Nanobody substitutions at a mixed greasy and charged face of NusB

The target was the transcription antitermination protein NusB from an unclassified gammaproteobacterium, a bacterial factor that helps RNA polymerase read through termination signals. The chosen site poses an awkward chemical problem: aromatic and aliphatic side chains that favor burial lie among acids and lysines that lose water at a cost unless they are given a partner. Every structure and every effect on binding described here was computed; none was measured in a laboratory. Residues are numbered sequentially along each chain.

Target sequence: MLVQKGSRKTQSRSAARELLVKAIYQWLIANCTFDFLLDQFKADPEYKVVDQEYFDDLLDSIIKDQDNLNSLISENASRDIRNIDLVGKAILFIGLEELKIKNDIPTKVIINEAIELAKKYGVEDSYKFINAVLDKADLRK

Starting nanobody sequence: QVQLQESGGGLVQAGGSLRLSCAASGSISSIHMAGWYRQAPGKQREFVAISFRDFDYGAGSVKGRFTISRDNAKNTVYLQMNSLEPEDTAVYYCNVEWNSSFYWGQGTQVTVSA

On the target, Y25, I29, F36, L86, V87 and Y121 supply the greasy surface, while K22, D44, E46, D85 and K120 supply the charge. In the starting model, nanobody M33, N95 and F102 lay against the greasy part, Y57 and K63 faced the acids D44 and E46, and E97 reached the L86 backbone.

The first variant combined I50->T in CDR2 with E97->L in CDR3. Predicted affinity was lower than that of the parent, the starting design, and neither substitution was kept. In the parent, I50 lay against target Y25, and the E97 side chain hydrogen-bonded to the backbone of L86. Threonine offers less greasy surface and leucine cannot hydrogen-bond through its side chain, so either loss may have contributed. The variant had no reliable modelled placement, and its new contacts remain unknown.

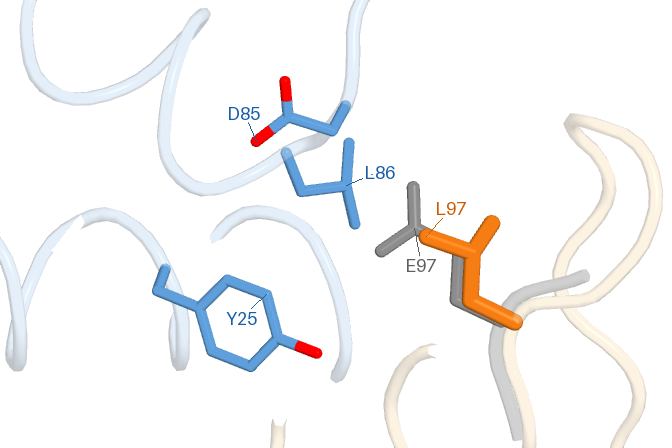
Close-up of nanobody E97->L, laid onto the earlier design's pose, with the old side chain in gray, the new one in orange and target residues Y25, D85 and L86 in blue. Each close-up shows one of several predicted models, with close polar atoms joined by dashes; some don't hold up in repeat predictions, and the text doesn't count them.

The second variant paired Y57->H in CDR2 with S100->D in CDR3. Predicted affinity was much lower, and the parent stayed as it was. Y57 had packed against target K22 and hydrogen-bonded to D44, while S100 had touched N83 and hydrogen-bonded to its backbone. An added acid at 100 may have been unwelcome with D85 nearby, but the pair does not show which substitution did the harm, and the model again gave no dependable pose.

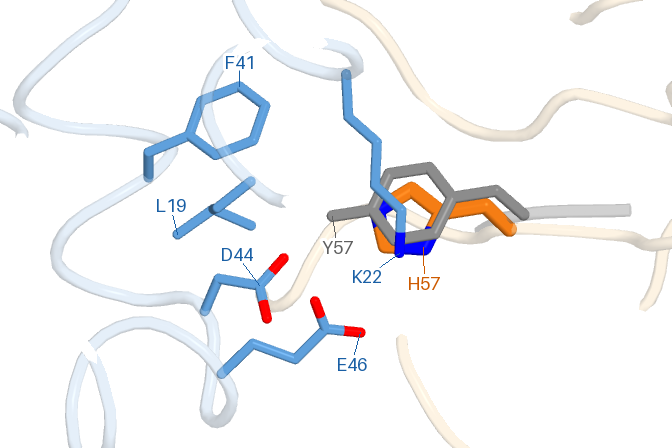
Close-up of nanobody Y57->H beside target residues L19, K22, F41, D44 and E46.

N99->G, in CDR3, was tried alone. Its predicted affinity was lower, so N99 was retained. This asparagine had no steady contact with the target in the parent, and the variant could not be placed with confidence, so contacts do not explain the loss. Glycine is the most flexible residue, and a looser loop is one possible cause.

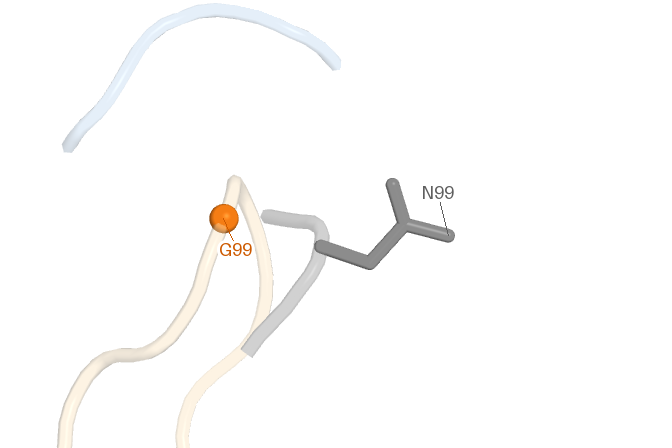
Close-up of nanobody N99->G, with no target residue close enough to be drawn.

The next variant carried A59->T, at the end of CDR2, and N95->I, at the start of CDR3. Predicted affinity was essentially unchanged, and the parent was not replaced. T59 gained a hydrogen bond to target Q40, which A59 had only grazed, and I95 kept the packing of N95 on I29. Elsewhere, M33 lost its contact with V87 and S100 its hydrogen bond to the N83 backbone. These gains and losses may simply have offset each other.

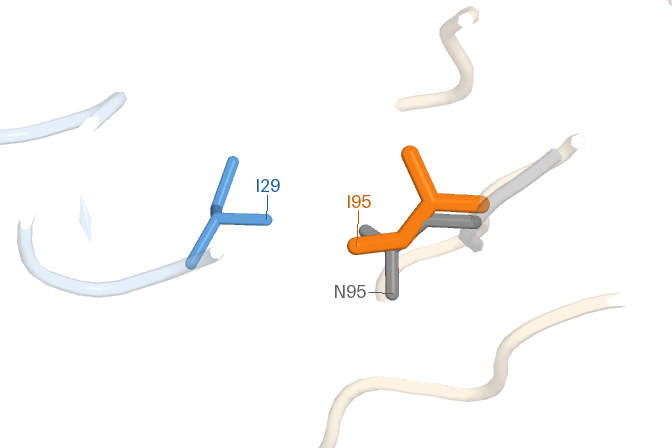
Close-up of nanobody N95->I beside target residue I29.

M33->T in CDR1 and F102->V in CDR3 were then introduced together. Predicted affinity was much higher, and both substitutions passed into the new parent. Nanobody T33 kept the packing of M33 on target Y25 but gave up V87, while V102 still packed on I29, as F102 had. N95 no longer touched I29. Two smaller side chains may have fitted this surface with less crowding, though the pair cannot show how much each contributed.

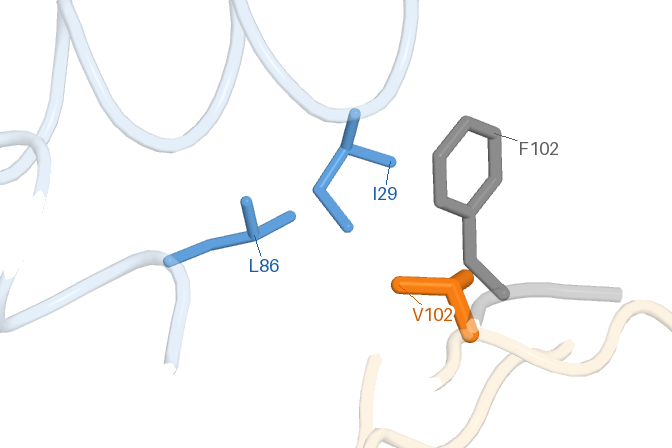
Close-up of nanobody F102->V beside target residues I29 and L86.

Two CDR2 aromatics were replaced next, by F52->V and F55->W. Predicted affinity was about the same, and neither substitution was carried forward. F52 had packed on target V87 and Y121, whereas V52 only grazed Y121. W55 kept the contact with Y121 and added K22, along with a hydrogen bond to the Y121 backbone. The larger ring at 55 may have made up for the surface lost at 52.

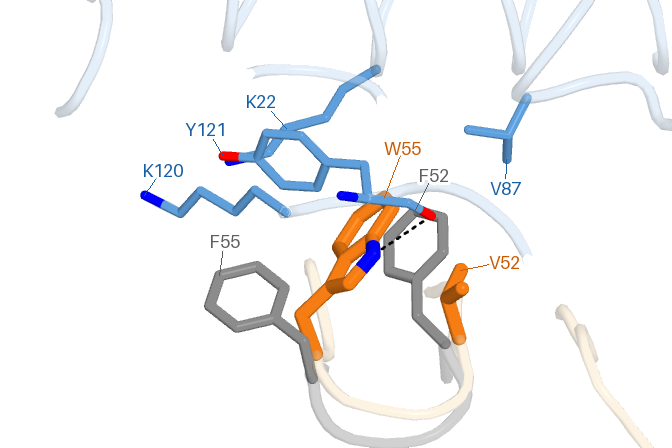
Close-up of nanobody F55->W and F52->V beside target residues K22, V87, K120 and Y121.

F55->V then tested a small side chain at the same CDR2 position. Predicted affinity was higher, and V55 became part of the parent. F55 had packed on target Y121; V55 packed on both Y121 and K120. The neighboring R53 also gained a side-chain hydrogen bond to the K119 backbone. A compact greasy residue seems to have been enough here, perhaps leaving more room for its neighbor.

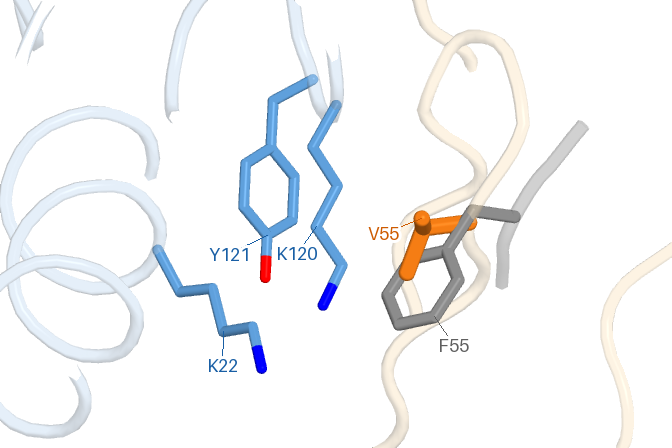
Close-up of nanobody F55->V beside target residues K22, K120 and Y121.

S100->G removed a CDR3 side chain. Predicted affinity was essentially level with the parent, which was retained. The hydrogen bond from S100 to the N83 backbone and the packing on N83 both disappeared, leaving G100 with only glancing contacts to R82, I84, D85 and L86. At the same time, nanobody E97 no longer sat close to the like-charged D85, a relief that may have balanced the lost polar contact.

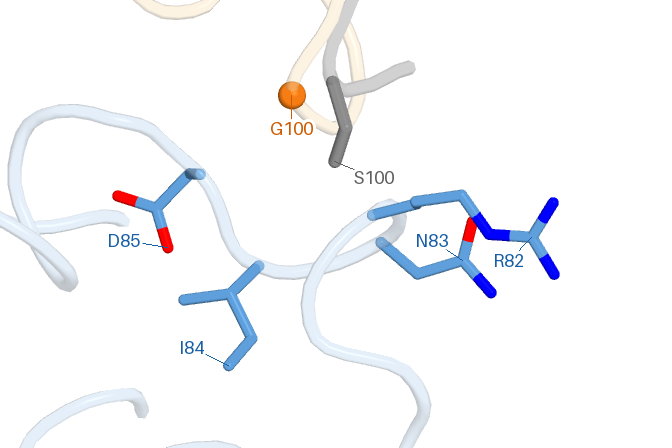
Close-up of nanobody S100->G beside target residues R82, N83, I84 and D85.

D54->S in CDR2 was combined with S100->N in CDR3. Predicted affinity did not change appreciably, and the parent stood. D54 had only grazed target K120, and S54 did little more against K119 and K120. N100 kept the contact with N83 and hydrogen-bonded to the backbones of both N83 and D85, but R53 lost its bond to the K119 backbone. One polar contact may have paid for another.

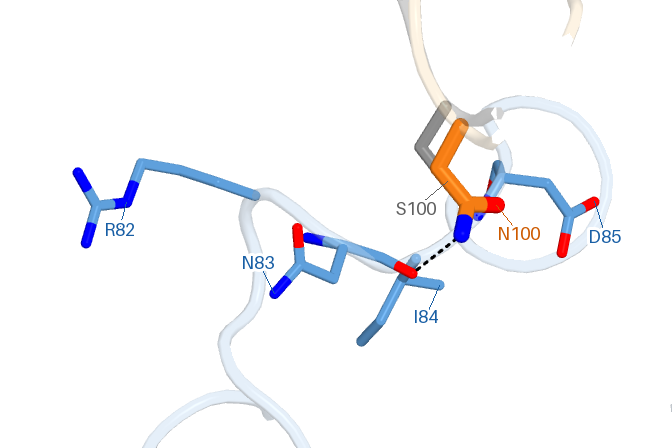
Close-up of nanobody S100->N beside target residues R82, N83, I84 and D85.

R53->V replaced a long, charged CDR2 side chain with a short, greasy one. Predicted affinity was again close to the parent's, and R53 stayed. Its hydrogen bonds to the backbones of K119 and G122 were lost, while V53 packed on target V123. Greasy contact may have substituted for polar contact at roughly equal value.

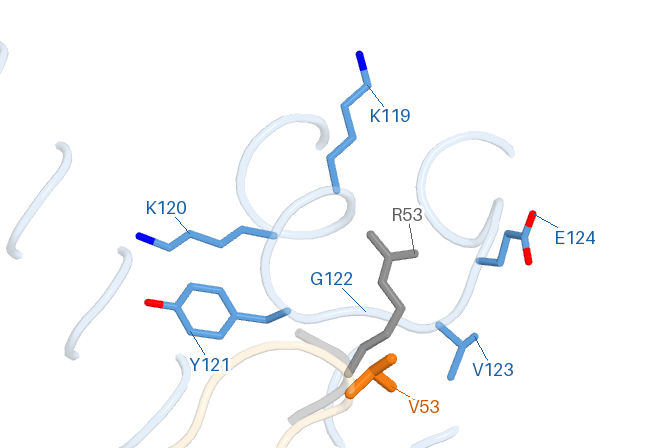
Close-up of nanobody R53->V beside target residues K119, K120, Y121, G122, V123 and E124.

Y57->F removed only the hydroxyl group from the CDR2 tyrosine. Predicted affinity was lower, and the substitution was dropped. Y57 had packed on target L19, K22, F41, D44 and E46 and hydrogen-bonded to D44; F57 kept only the packing on K22. Nanobody K63 also lost its salt bridge with D44. Phenylalanine cannot hydrogen-bond through its side chain, which probably left the acid poorly satisfied.

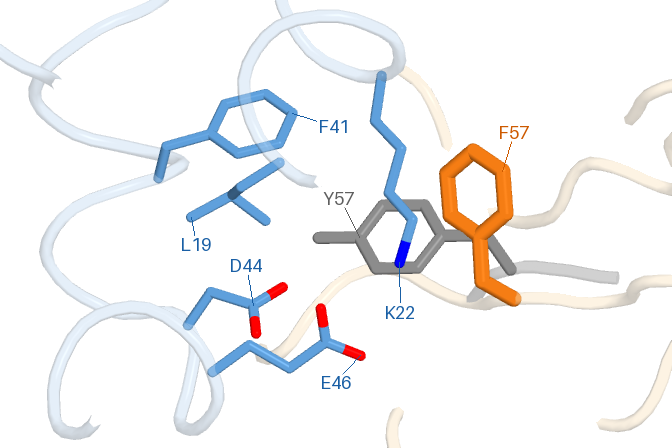
Close-up of nanobody Y57->F beside target residues L19, K22, F41, D44 and E46.

Y57->H, seen earlier only in a pair, was now tested alone. Predicted affinity was about equal to the parent's, and Y57 was kept. H57 hydrogen-bonded to target K22, D44 and E46 but packed on fewer residues, and K63 lost its salt bridges with D44 and E46. The polar ring may have replaced much of what tyrosine supplied. The result also makes D100 the likelier culprit in the earlier pair, although the parent had changed since then.

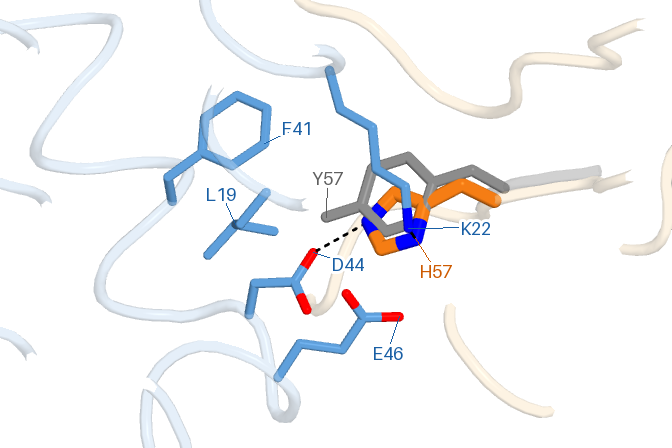
Close-up of nanobody Y57->H tested alone, beside target residues L19, K22, F41, D44 and E46.

E97->R reversed the charge at a central CDR3 position. Predicted affinity was much lower, and E97 remained. The glutamate had sat close to the like-charged D85, packed on D85 and L86, and hydrogen-bonded to the L86 backbone. R97 formed a salt bridge with D85 but lost both contacts with L86. The new ion pair makes the size of the drop hard to explain; burying a long, charged side chain may have cost more than the pairing returned.

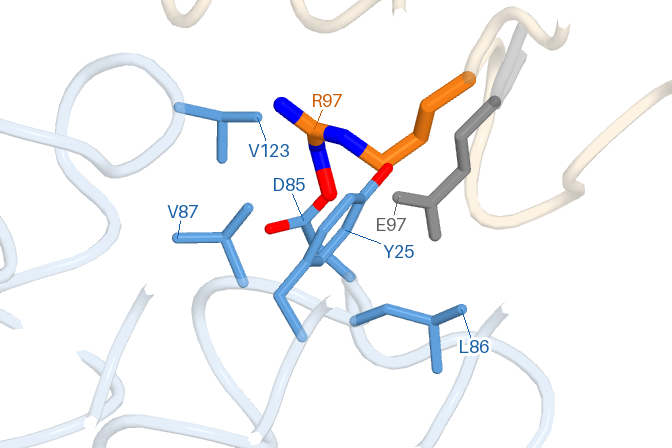
Close-up of nanobody E97->R beside target residues Y25, D85, L86, V87 and V123.

E97->A cut the same side chain back to a methyl group. Predicted affinity was higher, and A97 joined the parent. A97 itself only grazed target Y25, but the like charge near D85 was gone. Nanobody I50 gained packing on Q26, and N99 gained packing on N83 and a backbone-to-backbone hydrogen bond with L86. Framework Q44 lost its bonds to target T33, and E46 its packing on F36. Removing both charge and bulk may have let the loop settle closer.

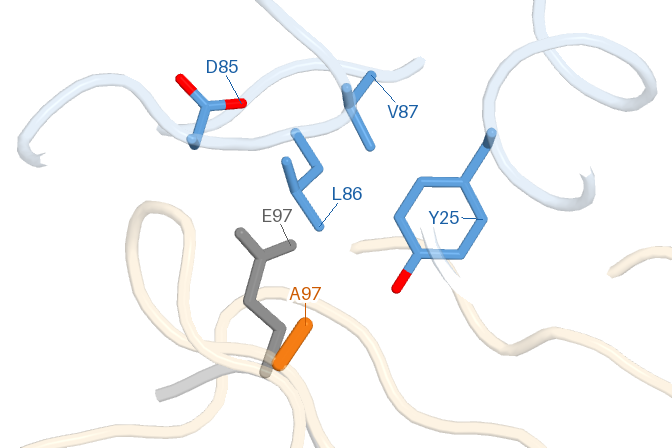
Close-up of nanobody E97->A beside target residues Y25, D85, L86 and V87.

Y57->H was next combined with A97->D. Predicted affinity was lower, and neither substitution was kept. H57 hydrogen-bonded to target K22, D44 and E46, while K63 lost its salt bridge with E46 and I50 its packing on Q26. D97 only grazed Y25 and L86. Restoring an acid in the neighborhood of D85 may have hurt, but the pair leaves the cause open.

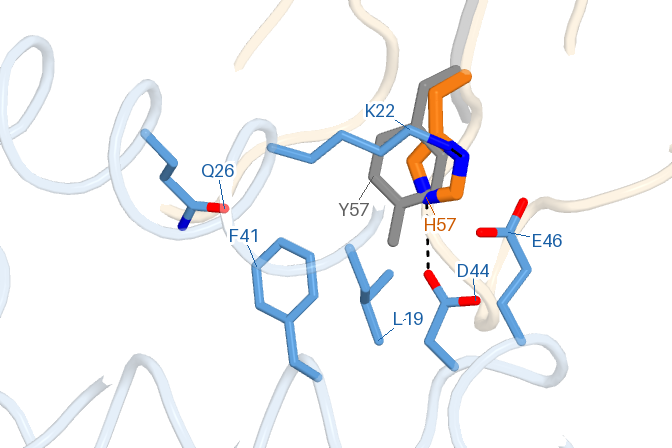
Close-up of nanobody Y57->H, from the variant that also carried A97->D, beside target residues L19, K22, Q26, F41, D44 and E46.

Y57->H was also combined with N99->G. Predicted affinity was lower here too, and the parent was left unchanged. H57 made the same hydrogen bonds as before, but G99 lost the packing of N99 on N83 and the backbone pairing with L86. H32 gained contacts with G122, evidently without compensating. The extra flexibility of glycine may again have disturbed the loop, although H57 cannot be excluded as a contributor.

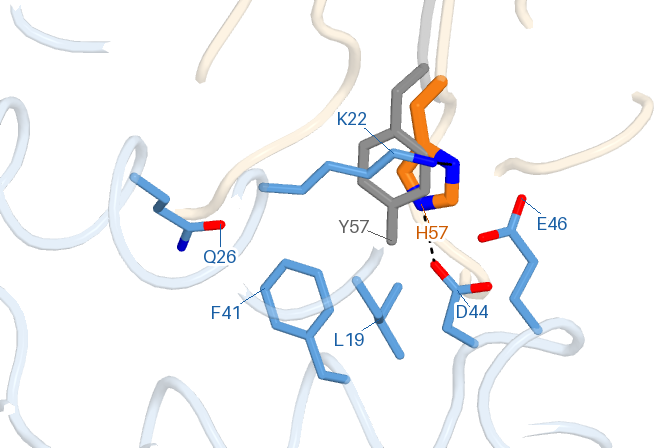
Close-up of nanobody Y57->H, from the variant that also carried N99->G, beside target residues L19, K22, Q26, F41, D44 and E46.

The best design overall therefore carried M33->T, F55->V, E97->A and F102->V, and its predicted affinity was much higher than that of the starting nanobody.

Final nanobody sequence: QVQLQESGGGLVQAGGSLRLSCAASGSISSIHTAGWYRQAPGKQREFVAISFRDVDYGAGSVKGRFTISRDNAKNTVYLQMNSLEPEDTAVYYCNVAWNSSVYWGQGTQVTVSA

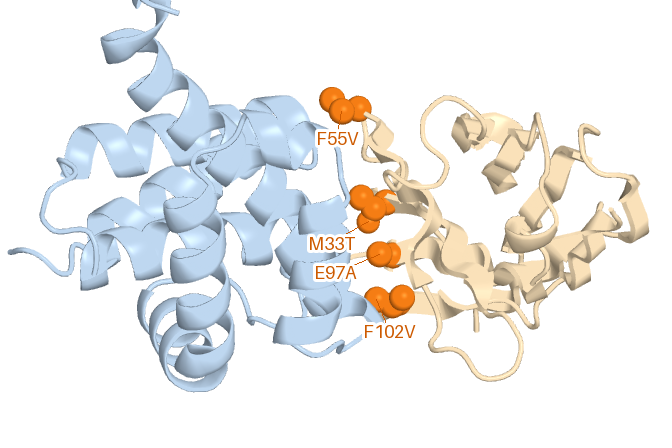
The whole final complex, with the target in pale blue, the nanobody in pale orange and the side chains that differ from the start shown as orange spheres.

Taken together, the predictions favor a binder that meets the greasy surface with compact side chains and the acidic edge with polar ones. At 33 and 102, threonine against Y25 and valine against I29 were favored as a pair, with their separate shares unknown. At 55, valine against Y121 and K120 was preferred to phenylalanine. Position 57 needs a side chain that can both pack and hydrogen-bond near D44: tyrosine served well, histidine alone was about equal, and phenylalanine fell short. K63 supports this edge through its salt bridges with D44 and E46.

At 97, the predictions favor small and uncharged: alanine surpassed glutamate, and arginine was strongly disfavored. Leucine and aspartate also appeared in weaker variants, but only alongside other substitutions. N99 is best kept, since glycine accompanied a loss both alone and in a pair. Position 100 tolerated serine or glycine, and asparagine when paired with S54, while aspartate is a doubtful choice seen only in a poor pair. Position 53 accepted either arginine or valine. The main things to avoid are bulk or charge at 97, loss of polar character at 57 and added flexibility at 99.